# Editing an antibody Fv against SsrA-binding protein

A glutamate on a strand of the target, SsrA-binding protein, is the focus of this site, where the antibody's heavy-chain loops gather around it. A hydrophobic patch lies to one side, and on the other the light chain meets a mixture of charged and nonpolar residues. All structures and binding effects described here are computed, and none has been tested by experiment.

Target sequence: MKEYATNPKANFDYEILETVEAGLVLKGYEVKSIKTGKVSIKGSYVKIINGIPELIGATISPYQPSNMPETYDPQQTRKLLMSKKQINVLVGLSHSQGLTLIPLKLYENHHRVKLLVGVAKGKKKHDKRRSIKKKDLARARQRGITED

Starting design: VH: QVQLTESGPGLVAPSQSLSITCTVSGFSLNFYQVHWVRQPPGKGLEWLVVIDLLDMKTYNSALKSRLSISKDNSKSQVFLKMNSLQTDDTAMYYCARGTTMQYWGQGTTLTVSS VL: DIELTQSPATLSVTPGDSVSLSCRASQSVDYYLHWYQQKSHESPRLLIKYATTLESGIPSRFSGSGSGTDFTLSINSVETEDFGMYFCQQFYLLRATFGGGTKLEIK

Numbering is sequential along each chain and follows no antibody convention. At the start, the glutamate, target Glu18, is met by heavy Tyr32, Gln33 and Thr99. Heavy Phe31, Leu53 and Leu54 cover the patch formed by target Val20, Val89 and Leu93. Light Asp30 and Lys49 form salt bridges with target Lys105 and Glu15, respectively.

## Light leucine 93 to tyrosine

For the variant changing light leucine 93 to tyrosine, predicted binding strength shrinks sharply. The leucine, in CDR-L3, rests against target Met1 and Tyr107, whereas the variant cannot be placed reliably on the target. These neighbors may require leucine's particular shape. The starting design remains the running best.

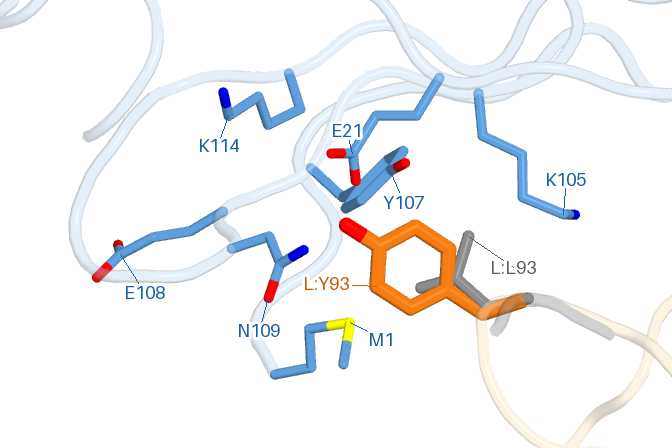
Light leucine 93 (gray) to tyrosine (orange), overlaid on the earlier pose, with target residues including Met1 and Tyr107 in blue. The close-ups each come from a single predicted structure, whose polar contacts are dashed; the text counts only contacts that most of the models share.

## Light tyrosine 92 to arginine

Introduced into the running best, light tyrosine 92 to arginine produces a large loss in predicted binding. This CDR-L3 tyrosine hydrogen-bonds to target Glu3 and lies against both Glu3 and Lys105. Arginine yields no dependable binding geometry, possibly because a charge sits poorly beside this oppositely charged pair. The edit is dropped.

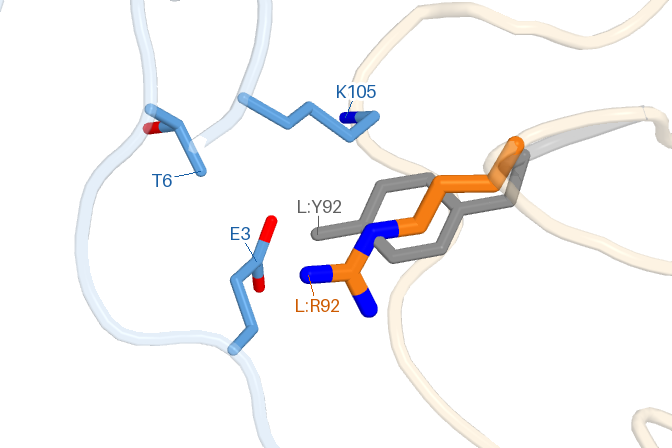
Light tyrosine 92 to arginine, overlaid on the earlier pose, with target Glu3, Thr6 and Lys105.

## Light tyrosine 92 to glutamate

This trial evaluates light tyrosine 92 to glutamate, and the binder is predicted to bind far more weakly than the running best. Its position is uncertain, so new contacts cannot be assigned. A carboxylate could attract target Lys105 but would plausibly repel target Glu3, the tyrosine's hydrogen-bond partner. Tyrosine stays.

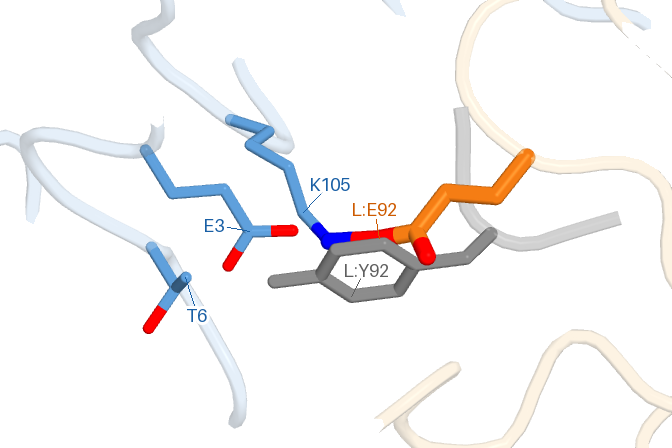
Light tyrosine 92 to glutamate, beside target Glu3, Thr6 and Lys105.

## Heavy phenylalanine 31 to isoleucine

Once heavy phenylalanine 31 is changed to isoleucine, the modeled interaction is undermined. Either side chain at this CDR-H1 position touches target Leu93. Elsewhere, however, heavy Gln33 and light Tyr50 lose their hydrogen bonds to the backbone of target Thr19 and Ile16, respectively. The flat ring may help seat the antibody in a way that the smaller, branched chain cannot. Phenylalanine is retained.

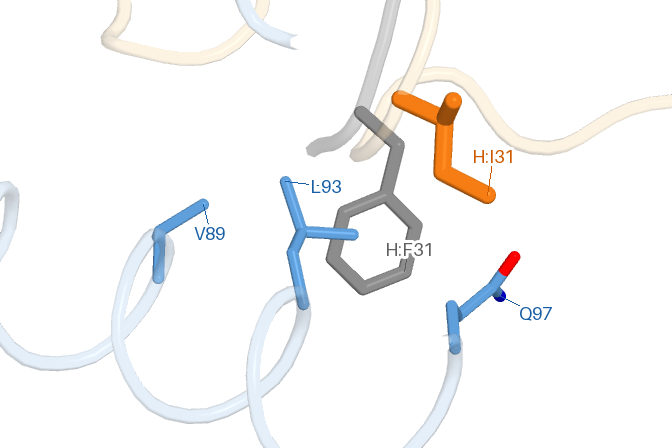
Heavy phenylalanine 31 to isoleucine, with target Val89, Leu93 and Gln97.

## Heavy glycine 98 to glutamine

Assessed against the target, heavy glycine 98 to glutamine shows a large loss in predicted affinity. The glycine, in CDR-H3, only grazes target Glu18, and the variant has no well-defined bound arrangement. There may be no room for a side chain, or the loop may need glycine's backbone flexibility. The edit is discarded.

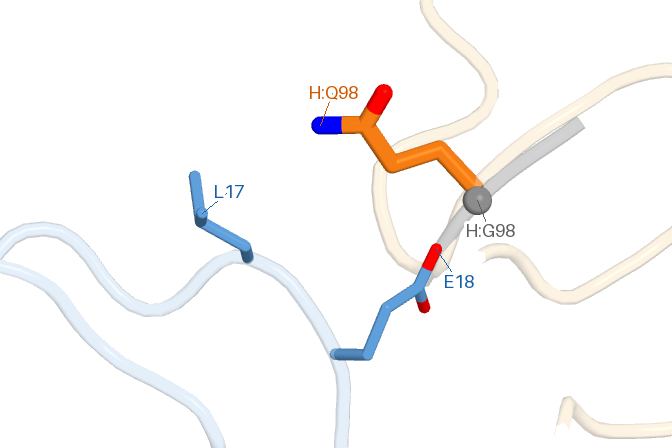
Heavy glycine 98 to glutamine, near target Leu17 and Glu18.

## Light leucine 93 to arginine

For the variant changing light leucine 93 to arginine, computed binding strength falls steeply. No trustworthy complex emerges to compare with leucine's contacts on target Met1 and Tyr107. Like tyrosine, arginine is longer and more polar than leucine, and it probably matches that surface poorly. Leucine is kept.

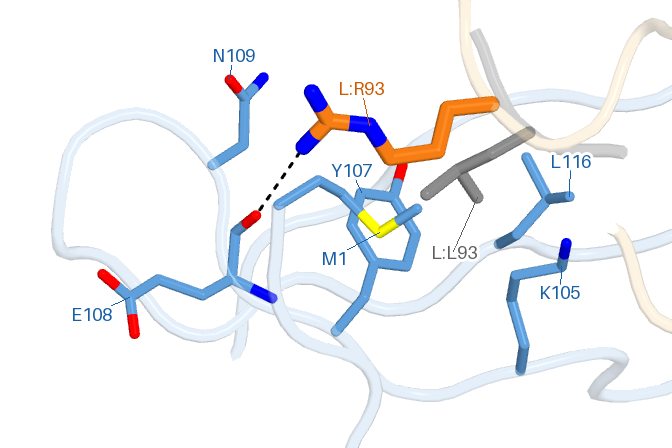
Light leucine 93 to arginine, with target residues including Met1, Lys105 and Tyr107.

## Light leucine 94 to isoleucine

Introduced into the running best, light leucine 94 to isoleucine produces essentially no net change in predicted binding. This CDR-L3 residue keeps its contact with target Met1 and now also reaches Tyr107, while heavy Met56 loses touch with target Glu21. The gain and loss may offset each other. The edit is not carried forward.

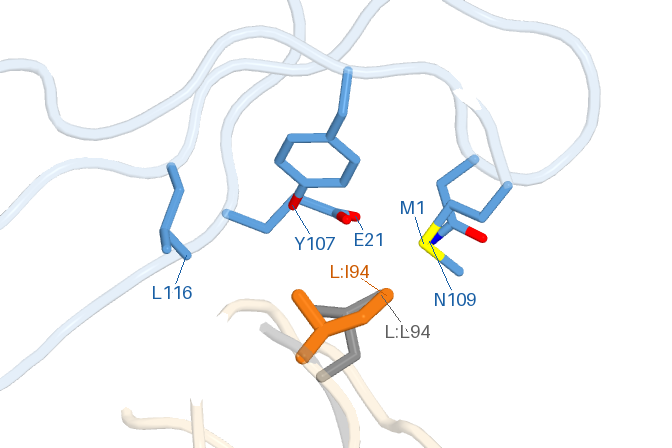
Light leucine 94 to isoleucine, with target residues including Met1, Glu21 and Tyr107.

## Light tyrosine 92 to glutamine

This trial evaluates light tyrosine 92 to glutamine, and the binder is expected to bind about as strongly as the running best. Glutamine gives up the ring's packing and the hydrogen bond to target Glu3, but forms a hydrogen bond to target Lys105. Taken with the arginine and glutamate results, this suggests that neutral polarity matters more here than aromaticity. The running best keeps tyrosine.

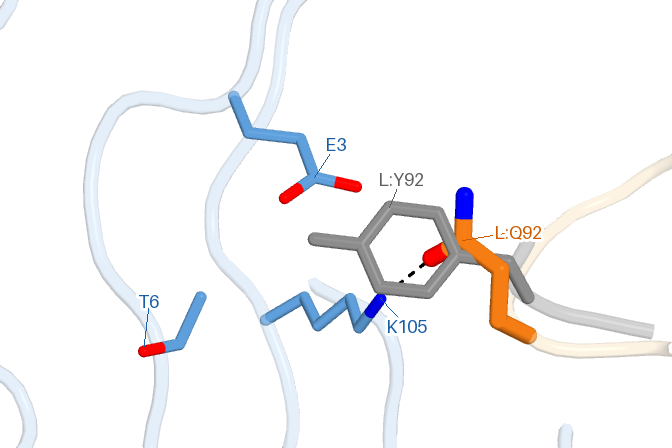
Light tyrosine 92 to glutamine, alongside target Glu3, Thr6 and Lys105.

## Light tyrosine 50 to leucine

Once light tyrosine 50 is changed to leucine, the modeled interaction is severely undermined. The tyrosine, in CDR-L2, lies against target Asn11 and Ile16 and hydrogen-bonds to the Ile16 backbone. The variant's placement is unresolved. Leucine lacks both the ring and the hydroxyl, so either loss could be responsible. Tyrosine remains.

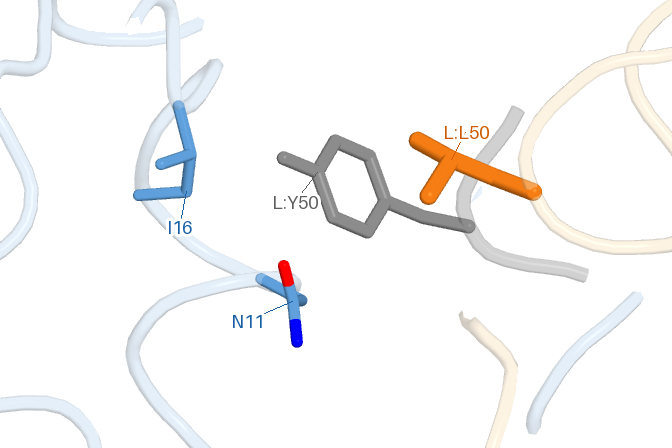
Light tyrosine 50 to leucine, with target Asn11 and Ile16.

## Light leucine 93 to isoleucine

Assessed against the target, light leucine 93 to isoleucine shows a large loss in computed affinity. Again, no reliable arrangement replaces leucine's fit against target Met1 and Tyr107. Isoleucine has the same size and similar hydrophobicity but branches closer to the backbone, so shape appears to be the requirement that all three substitutions miss. The edit is rejected.

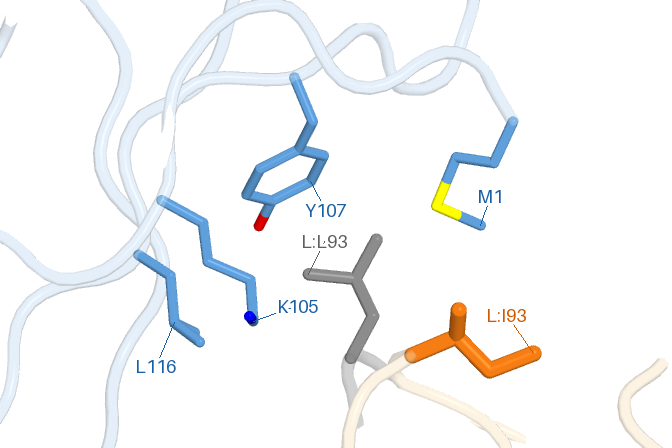
Light leucine 93 to isoleucine, overlaid on the earlier pose, with target Met1, Lys105, Tyr107 and Leu116.

## Heavy threonine 99 to alanine

For the variant changing heavy threonine 99 to alanine, predicted binding strength grows. At this CDR-H3 position, both residues touch target Glu18 and hydrogen-bond to it through their own backbone, so the threonine hydroxyl seems dispensable.

The differences lie elsewhere. Heavy Phe31 gains contact with target Gly92, heavy Leu54 with target Leu90, and light Leu94 with target Thr19. Meanwhile, heavy Met56, light Tyr31 and light Tyr32 part from target Glu21, Pro8 and Lys105, respectively. The smaller side chain may let the heavy chain settle more favorably against the target helix. This variant becomes the running best.

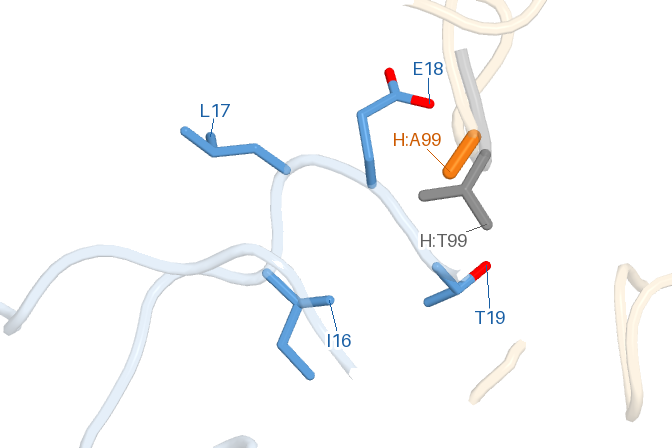
Heavy threonine 99 to alanine, with target Ile16, Leu17, Glu18 and Thr19.

## Heavy serine 28 to proline

Introduced into the running best, heavy serine 28 to proline produces a gain in predicted binding. Neither residue makes lasting contact with the target. Nearby heavy Phe31 now reaches target Val89, while heavy Ala99 loses its backbone hydrogen bond to target Glu18. Proline restricts the backbone and may hold CDR-H1 in a useful shape, although the contacts alone do not explain the gain. The edit is carried forward with heavy Ala99.

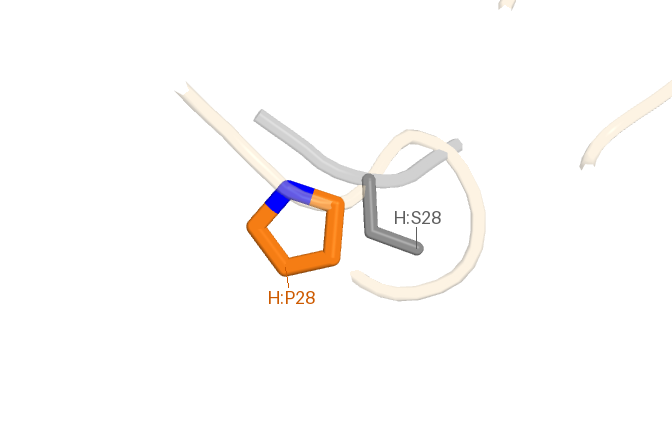
Heavy serine 28 to proline, with no target residue near enough to be drawn.

## Heavy leucine 54 to asparagine

This trial evaluates heavy leucine 54 to asparagine, and the binder is predicted to bind far more weakly than the running best. The leucine, in CDR-H2, nestles among target Val20, Gln86, Val89 and Leu90, and its backbone hydrogen-bonds to Gln86. Asparagine merely brushes Gln86, and the antibody shifts on the target.

Heavy Phe31 and Leu53 lose contact with target Gly92 and Val89, respectively, and heavy Gln33 loses its hydrogen bond to target Thr19. New light-chain contacts with target Glu15 and Lys105 do not compensate. A polar amide is probably a poor cover for this largely hydrophobic patch. Leucine stays.

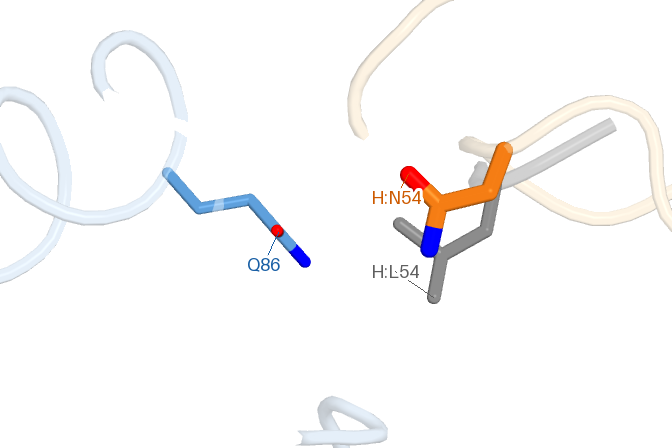
Heavy leucine 54 to asparagine, with the earlier binder overlaid on the new pose beside target Gln86.

## Heavy glutamine 33 to serine

Once heavy glutamine 33 is changed to serine, the modeled interaction is strengthened. This CDR-H1 residue still hydrogen-bonds to target Glu18 through both backbone and side chain, but gives up its packing against Glu18 and its bond to the target Thr19 backbone. Heavy Ala99 gains a backbone-to-backbone hydrogen bond with target Leu17. The shorter side chain may let CDR-H3 approach the strand while still satisfying the glutamate. The edit is kept.

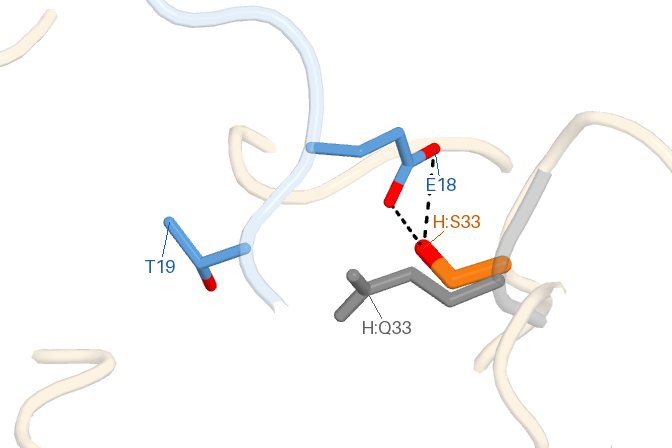
Heavy glutamine 33 to serine, with target Glu18 and Thr19.

## Heavy Pro28, Ser33 and Ala99 together

The best design overall combines three heavy-chain edits: serine 28 to proline, glutamine 33 to serine and threonine 99 to alanine. It is predicted to bind far more strongly than the starting design, and its interface is modeled with confidence.

Final design: VH: QVQLTESGPGLVAPSQSLSITCTVSGFPLNFYSVHWVRQPPGKGLEWLVVIDLLDMKTYNSALKSRLSISKDNSKSQVFLKMNSLQTDDTAMYYCARGATMQYWGQGTTLTVSS VL: DIELTQSPATLSVTPGDSVSLSCRASQSVDYYLHWYQQKSHESPRLLIKYATTLESGIPSRFSGSGSGTDFTLSINSVETEDFGMYFCQQFYLLRATFGGGTKLEIK

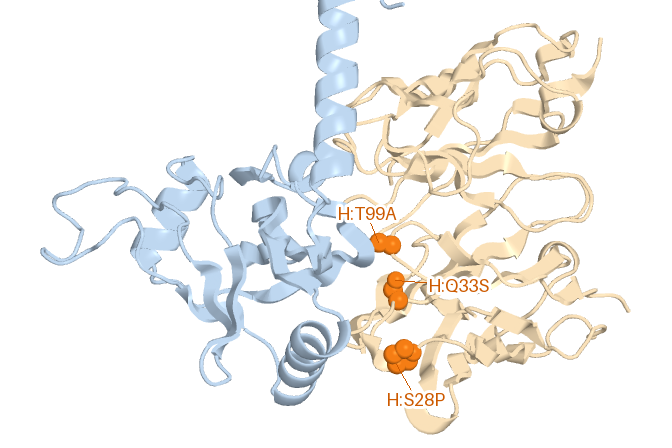
The whole final complex, with the target pale blue, the binder pale orange and the side chains that differ from the start as orange spheres.

Around target Glu18, the predictions favor small residues that preserve hydrogen bonding to the strand: serine at heavy 33, glycine at heavy 98 and alanine at heavy 99. Over target Val20 and the helix bearing Val89, Leu90 and Leu93, they favor an aromatic ring at heavy 31 and a hydrophobic side chain at heavy 54, next to heavy Leu53. Proline at heavy 28 appears to help indirectly.

On the light chain, they favor tyrosine at 50 against target Asn11 and Ile16, a neutral hydrogen-bonding residue at 92 beside target Glu3 and Lys105, and leucine at 93 against target Met1 and Tyr107. Light 94 accepts leucine or isoleucine. The salt bridges from light Asp30 and Lys49 persist, although no trial tests them. The changes to avoid are charge at light 92, a different shape at light 93, bulk at heavy 98, polarity at heavy 54 and aliphatic replacements for the rings at heavy 31 and light 50.